# Reading an antibody interface on Cyanovirin-N

The surface this antibody Fv covers on Cyanovirin-N, from Microdochium, has three parts: a short helix with flanking loops near the N-terminus, two strands joined by a turn, and a run of asparagines near the C-terminus.

Target sequence: MSFFDSSQDVRLEDNVLYATCCTADGEWQPTQIDLNDVLGNSSGIFEWGGGGWHGSATNYRLEGPVLVAQLDNGDGDWPEAKIDLNERITNNNGNLEFLG

Starting antibody: VH: QVQLPESGPRLVKPSETLSLTCSVSGEFILAGLKIWTWIRQHPGKGLEWIGNILGNGNTLYSPSLKTRLTISIDTSKNQFYLRLNSATAADTAVYYCARNDFPYVGGRRGSGFMAVWGQGTTVTVSS VL: DIVMTQSPLSLPVTPGEPASISCRSSQSYVDSNGNNLFDWYLQKPGQSPQLLIYLVSNRASGVPDRFSGSGSGTYFTLKISRVEAEDVGVYYCMQKIPGTRTFGQGTKVEIK

Folding the sequences together gives this model.
Amino acid sequence: MSFFDSSQDVRLEDNVLYATCCTADGEWQPTQIDLNDVLGNSSGIFEWGGGGWHGSATNYRLEGPVLVAQLDNGDGDWPEAKIDLNERITNNNGNLEFLG
Amino acid sequence: QVQLPESGPRLVKPSETLSLTCSVSGEFILAGLKIWTWIRQHPGKGLEWIGNILGNGNTLYSPSLKTRLTISIDTSKNQFYLRLNSATAADTAVYYCARNDFPYVGGRRGSGFMAVWGQGTTVTVSS
Amino acid sequence: DIVMTQSPLSLPVTPGEPASISCRSSQSYVDSNGNNLFDWYLQKPGQSPQLLIYLVSNRASGVPDRFSGSGSGTYFTLKISRVEAEDVGVYYCMQKIPGTRTFGQGTKVEIK
Repeated sequence: MSFFDSSQDVRLEDNVLYATCCTADGEWQPTQIDLNDVLGNSSGIFEWGGGGWHGSATNYRLEGPVLVAQLDNGDGDWPEAKIDLNERITNNNGNLEFLG
Repeated sequence: QVQLPESGPRLVKPSETLSLTCSVSGEFILAGLKIWTWIRQHPGKGLEWIGNILGNGNTLYSPSLKTRLTISIDTSKNQFYLRLNSATAADTAVYYCARNDFPYVGGRRGSGFMAVWGQGTTVTVSS
Repeated sequence: DIVMTQSPLSLPVTPGEPASISCRSSQSYVDSNGNNLFDWYLQKPGQSPQLLIYLVSNRASGVPDRFSGSGSGTYFTLKISRVEAEDVGVYYCMQKIPGTRTFGQGTKVEIK
């Protein structure tokens, strides 16, 4: 089960992912993770483990669990890039965590 | 229609591991948000909560059983499991599995409740 | 440790009359949404338990409106406005507090 399927009120505000995650207790816990700490921009493509993606992004939003943005590729172009946050963002019993 | 049959050995010897399976039929175990629960009922007595598992593997265990208890899930088999080590006669009970659903109020999910219960399986711990 | 005291433990009833069951917890708890996490279950003879009331006062699907729940803090009540023969069984309250769930001892409702 992905973080998205066990969460509600999932939103992106600038570089920060907010959610209210379900615990095994059946309670709902507000939590956040700064995606600038875990995602970078590798020539117009999102890269896990890097950092600072937000500083070279525009038109960024969520489509469900998918982060979508136009990323600076270093060549004067800003291709659209997508990354499924379910790949490495988890709900660890009410806390959003990066699975590094 | 969702059903939660429990299965496993009906007789367990003292010091052995009590192992039960809850098979989820009528829906995929990850279809929507659910919490899967084990509960037991001792002979002539009331209900006792054992523990929970969420589809992502997160667990919560009763403090009184925590040191002997493992709950696990296998989504490929559409099942979740109870394992209670070092069984004693005090573990003799009817064991139920249950599905916790979440109410939807004002666009948000609230705290869950045990909406669907299995039929129960009796386990006797005796030499 | 939570102590749940259910009263009465045995409740003989005449069909058509009202019934009331109370549950007292040694600890109050209100979640971040302001809800008391307090549910009621019925176990009819020979059957598995079934949910009646969730979050103090909400009837589960298919539960007749003669059942109602109320309460706050440490004291909660289940009422049956007009008991029917099918209402016999053992009624359990249950409180959810972070890290644990505690059932009351049960109230056996039977026709006298």

Every structure and binding change here is computed, and none has been checked by experiment. Antibody residues are marked VH or VL and numbered sequentially along each chain; unmarked residues belong to the target. Each round is compared with the reference, the best design so far.

## Round 1: VH G110D

Q: What happens when this CDR-H3 glycine becomes aspartate?

A: The substitution is predicted to be tolerated. The glycine's backbone hydrogen-bonds to target W28, whereas aspartate only grazes it. That bond seems dispensable, but the reference keeps glycine.

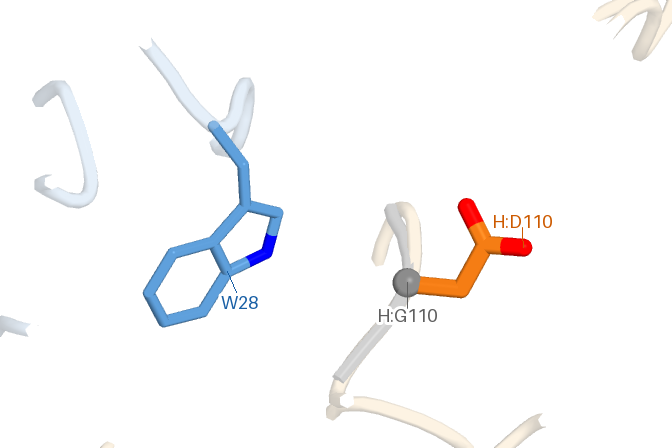
VH G110D beside target W28, with the old side chain gray, the new one orange and target residues blue. Throughout, dashed lines are the polar contacts of just the one model drawn; some don't hold up in repeat predictions, and the text doesn't count them.

## Round 2: VH L60F

Q: How does phenylalanine compare with leucine here in CDR-H2?

A: Predicted affinity is higher, making this the new reference. Both side chains rest on A24 and D25 in the target's turn, which the broader ring may cover better. Nearby, the VH T59 backbone gains a hydrogen bond to N93, and VL P98 meets E27.

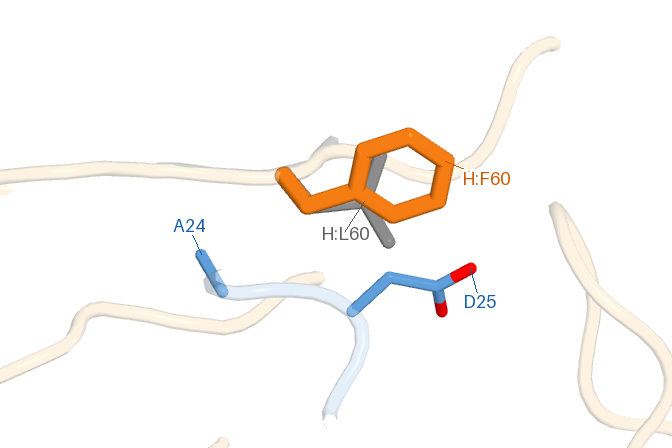
VH L60F with target A24 and D25.

## Round 3: VH R109N

Q: What does asparagine do in place of this CDR-H3 arginine?

A: Predicted affinity is about the same. Asparagine retains the backbone hydrogen bond to target Q8 and the packing against W28, and adds a side-chain bond to Q8, while VH F102 leaves G26. Positive charge appears optional here. The reference stands.

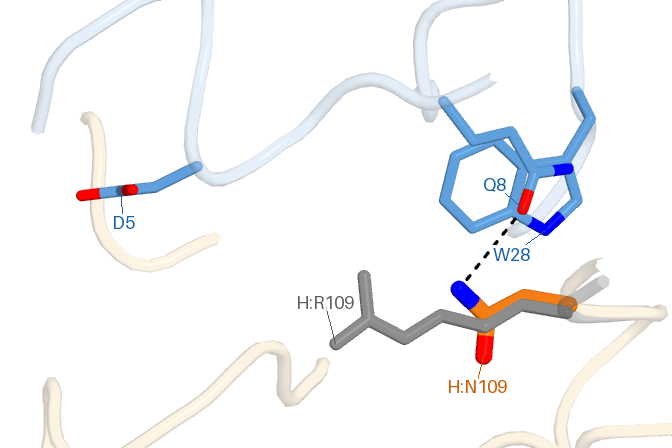
VH R109N with target D5, Q8 and W28.

## Round 4: VH N58D and VH G112P

Q: How do a CDR-H2 aspartate and a CDR-H3 proline fare together?

A: The pair is predicted to be advantageous, and both join the reference. Like asparagine, aspartate lies against target N93 and hydrogen-bonds to its backbone. Proline rests on G26, where glycine had no lasting contact, and may stiffen the loop. VH L33 gains M1, while VH I35 loses its packing on A24 and VH F102 on G26. Neither substitution can be credited alone.

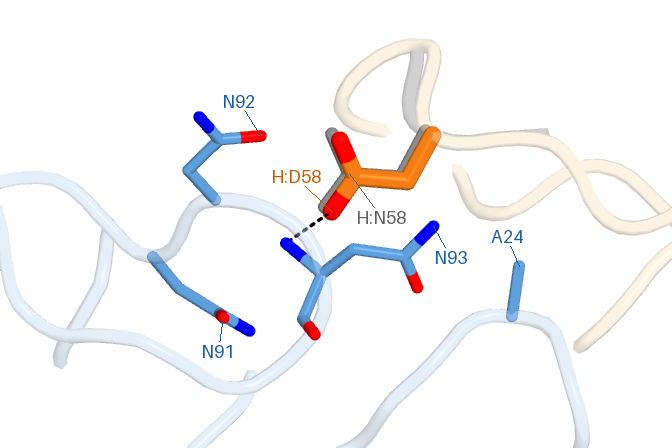
VH N58D with target A24, N91, N92 and N93.

## Round 5: VH F60N

Q: What follows from swapping the ring for a small amide?

A: The design is much less likely to bind, by the model, so phenylalanine stays. Asparagine still touches target A24, but hydrogen-bonds to D25 instead of packing against it. Since leucine also packed on both, nonpolar coverage probably matters more than this bond.

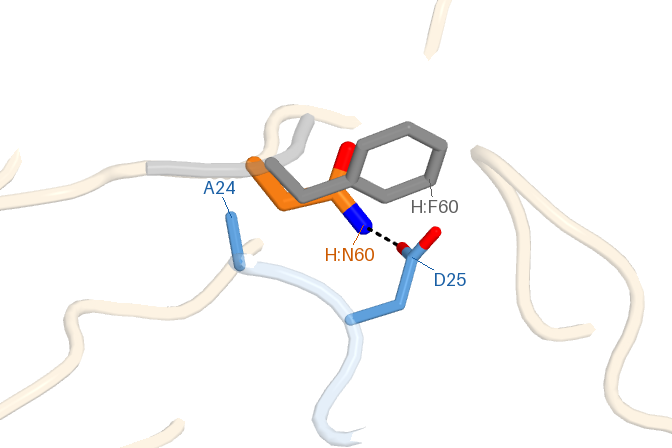
VH F60N with target A24 and D25.

## Round 6: VH D58M

Q: How does methionine compare with aspartate?

A: Predicted affinity is lower, and aspartate is retained. Methionine lies against target N93 but loses the hydrogen bond to its backbone, which both asparagine and aspartate make. That loss plausibly outweighs new bonds from VH R109 to the D5 and S7 backbones.

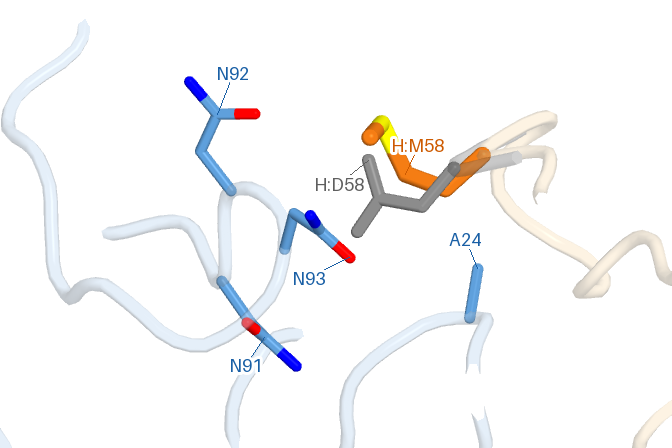
VH D58M with target A24, N91, N92 and N93.

## Round 7: VL R101N

Q: What if this CDR-L3 arginine becomes asparagine?

A: The model finds the substitution tolerated, leaving the reference unchanged. Arginine packs against target D25, forms a salt bridge with it and hydrogen-bonds to its backbone. Asparagine makes no lasting contact, though VH I35 regains A24. Perhaps the charge pair barely repays the cost of displacing water.

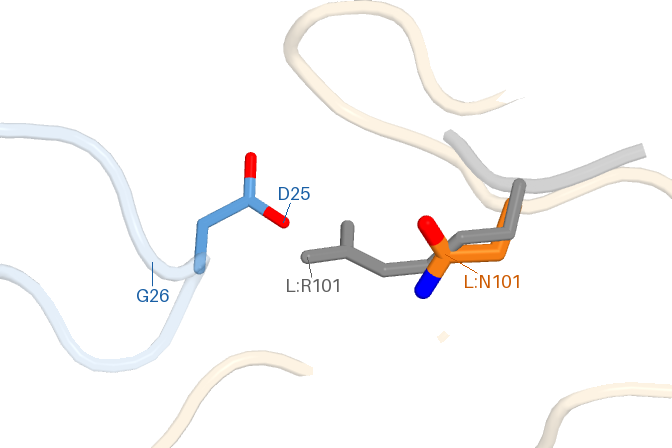
VL R101N with target D25 and G26.

## Round 8: VH L54Q and VL G99S

Q: What comes of polar substitutions in CDR-H2 and CDR-L3?

A: Together they are predicted to be very damaging, and neither is kept. Glutamine packs on target A24, whereas leucine sat on M1. Serine loses glycine's backbone bond to D25. VH L33 also leaves M1 and VL P98 leaves E27, although VH R109 gains a bond to the D5 backbone. The two effects cannot be separated.

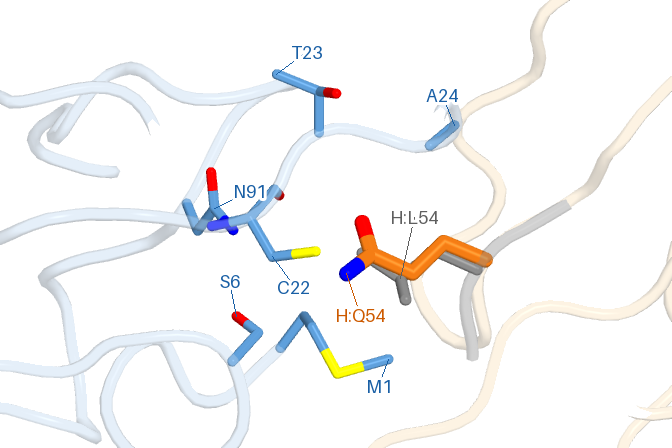
VH L54Q with target M1, S6, C22, T23, A24 and N91.

## Round 9: VH L54W

Q: What about tryptophan at this position?

A: Predicted affinity is far lower, so leucine remains. Tryptophan leaves target M1 to pack on C22 and A24 and bond to the A24 backbone. VH F102 and VL S32 gain contacts too. However, VH N52 and VH N56 lose their bonds to the A24 and N91 backbones, and VH L33 loses C22, suggesting that the bulky ring displaces its neighbours.

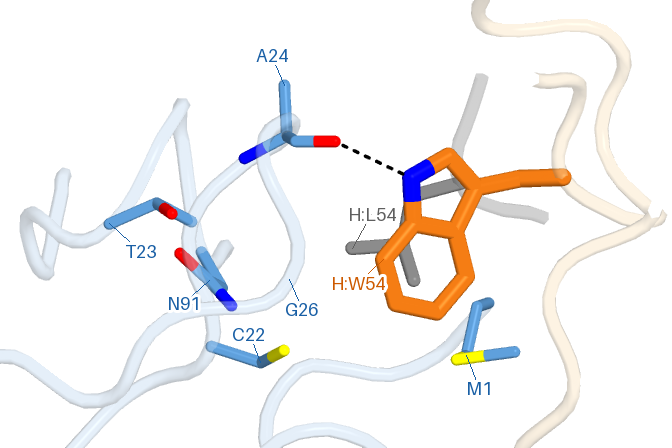
VH L54W with target M1, C22, T23, A24, G26 and N91.

## Round 10: VL R101H

Q: How does histidine compare with this arginine?

A: Binding is about as likely as before, by the model, and the reference holds. A hydrogen bond to target D25 replaces arginine's more extensive contacts, and VH I35 again reaches A24. As with asparagine, the salt bridge appears expendable.

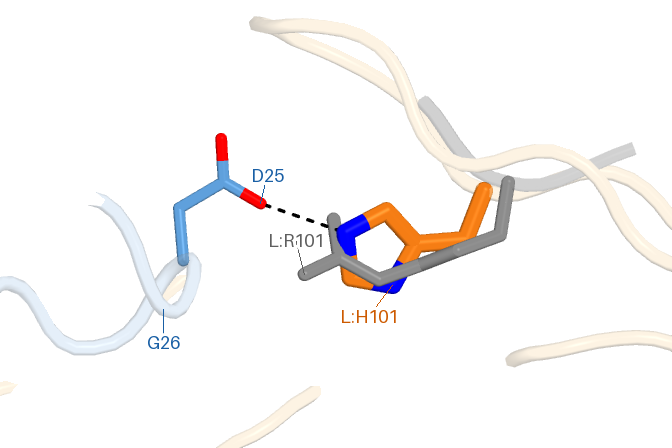
VL R101H with target D25 and G26.

## Round 11: VH R108Y

Q: What does tyrosine do at this CDR-H3 position?

A: It is predicted to be tolerated, though not adopted. Arginine's salt bridge to target D9 gives way to ring packing against Q8 and D9, apparently an even trade.

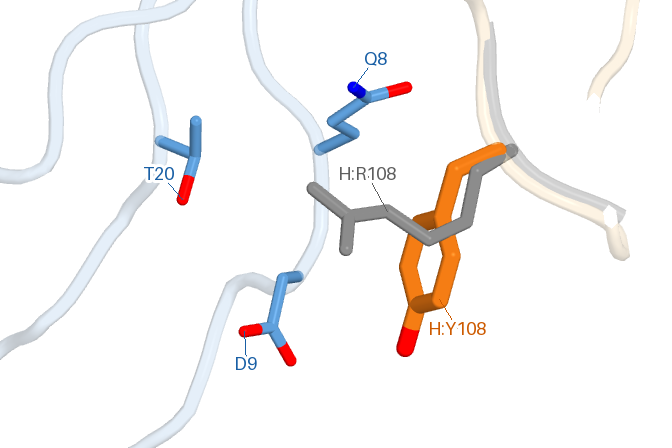
VH R108Y with target Q8, D9 and T20.

## Round 12: VH R109H

Q: And histidine one residue further along?

A: The model predicts a large drop in affinity, so arginine stays. Histidine keeps the backbone bond to target Q8 but abandons W28 for F4, D5 and S7, and the whole pose shifts. Despite new contacts elsewhere, VH L33 loses W28, and VH N56 and VH D58 lose their bonds to the N91 and N93 backbones. Asparagine held onto W28 and was tolerated, so that packing may matter more than charge.

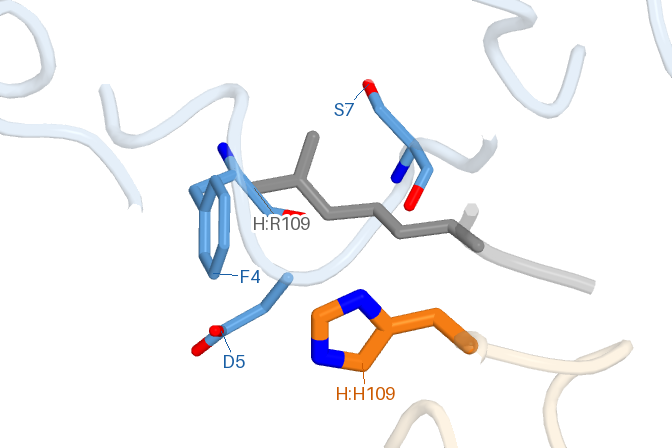
VH R109H with target F4, D5 and S7, the old binder laid onto the new pose.

## Round 13: VH N56G and VH R109I

Q: How does a CDR-H2 glycine combine with a CDR-H3 isoleucine?

A: This design is far less likely to bind, by the model, and is set aside. Glycine loses asparagine's bond to the target N91 backbone and scarcely reaches M1. VH L33 also leaves M1, while VH I35 regains A24. Isoleucine preserves arginine's backbone bonds to Q8 and W28 and packs on both. Glycine is therefore the likelier cause, though it is not tested alone.

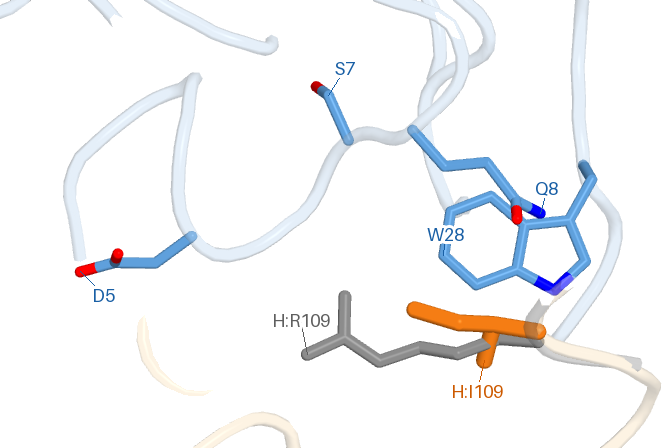
VH R109I with target D5, S7, Q8 and W28.

## Round 14: VH N56Q and VL P98H

Q: What about a longer CDR-H2 amide with a CDR-L3 histidine?

A: The combination is predicted to be strongly damaging and is dropped. Glutamine keeps the bond to the target N91 backbone but loses M1, as does VH L33. Histidine only brushes E27, where proline packed. At D25, the VL G99 backbone bond and VL R101 salt bridge disappear. VH L54 and VH R109 gain contacts, apparently too little to compensate. Either substitution could be responsible.

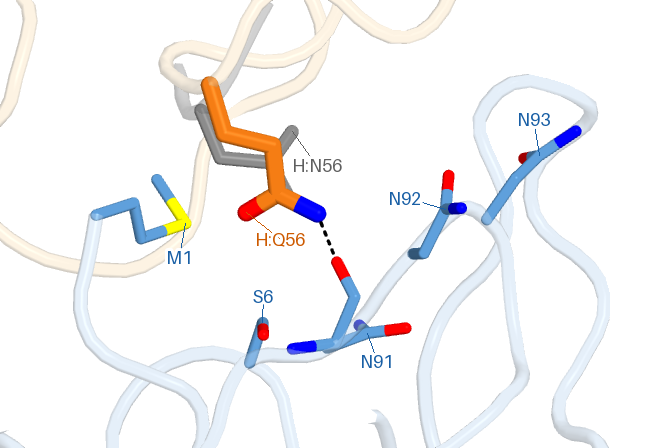
VH N56Q with target M1, S6, N91, N92 and N93.

## Round 15: VH I35R

Q: What happens with arginine at this CDR-H1 position?

A: Predicted affinity falls sharply, and isoleucine stays. Isoleucine sits lightly against target C22 through A24 and G26. With arginine, the model cannot place the antibody reliably, so its contacts are unknown. A long, charged side chain may simply not fit.

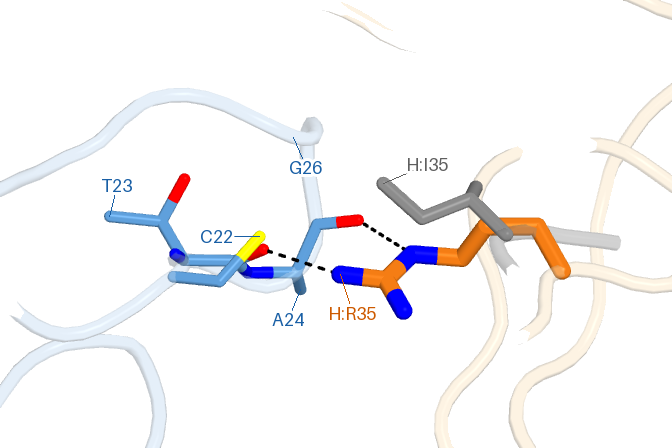
VH I35R with target C22, T23, A24 and G26.

## Round 16: VH L54N

Q: How does asparagine, similar in size to leucine, fare?

A: It is predicted to be severely damaging, and the reference stands. Asparagine leaves target M1 and only skims T23 and A24. VH L33 loses M1 too, though VH I35 regains A24. Every replacement tried here gives up M1, suggesting that leucine's shape and nonpolar surface both matter.

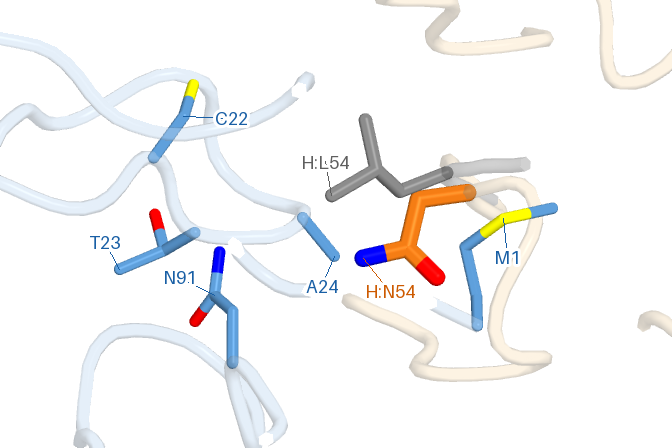
VH L54N with target M1, C22, T23, A24 and N91.

## The final design

The best design overall comes from round 4 and carries VH N58D, VH L60F and VH G112P. Its predicted affinity is far higher than the starting antibody's, and its interface is modelled with confidence.

Final antibody: VH: QVQLPESGPRLVKPSETLSLTCSVSGEFILAGLKIWTWIRQHPGKGLEWIGNILGNGDTFYSPSLKTRLTISIDTSKNQFYLRLNSATAADTAVYYCARNDFPYVGGRRGSPFMAVWGQGTTVTVSS VL: DIVMTQSPLSLPVTPGEPASISCRSSQSYVDSNGNNLFDWYLQKPGQSPQLLIYLVSNRASGVPDRFSGSGSGTYFTLKISRVEAEDVGVYYCMQKIPGTRTFGQGTKVEIK

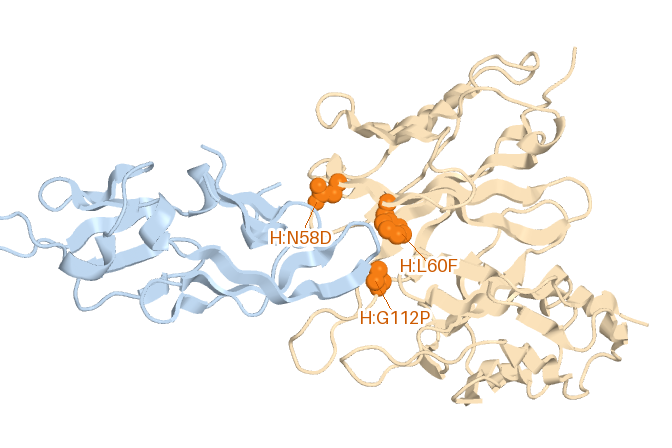
The final complex, with the target pale blue, the binder pale orange and side chains that differ from the start as orange spheres.

## What this target wants from a binder

The predictions favor nonpolar coverage: an aromatic ring at VH 60 over target A24 and D25, and leucine at VH 54 against M1. VH L33 and VH F102 cover C22 and W28, though neither is varied. VH 109 appears to need a side chain that stays on W28.

They also favor short polar side chains that bond to the target backbone: aspartate or asparagine at VH 58 for N93, and probably asparagine at VH 56 for N91. VH P112 against G26 is supported only alongside VH D58. The salt bridges from VH R108 and VL R101 each look replaceable.

By the model, the things to avoid are amides or tryptophan at VH 54, asparagine at VH 60, methionine at VH 58, histidine at VH 109 and, with an uncertain pose, arginine at VH 35.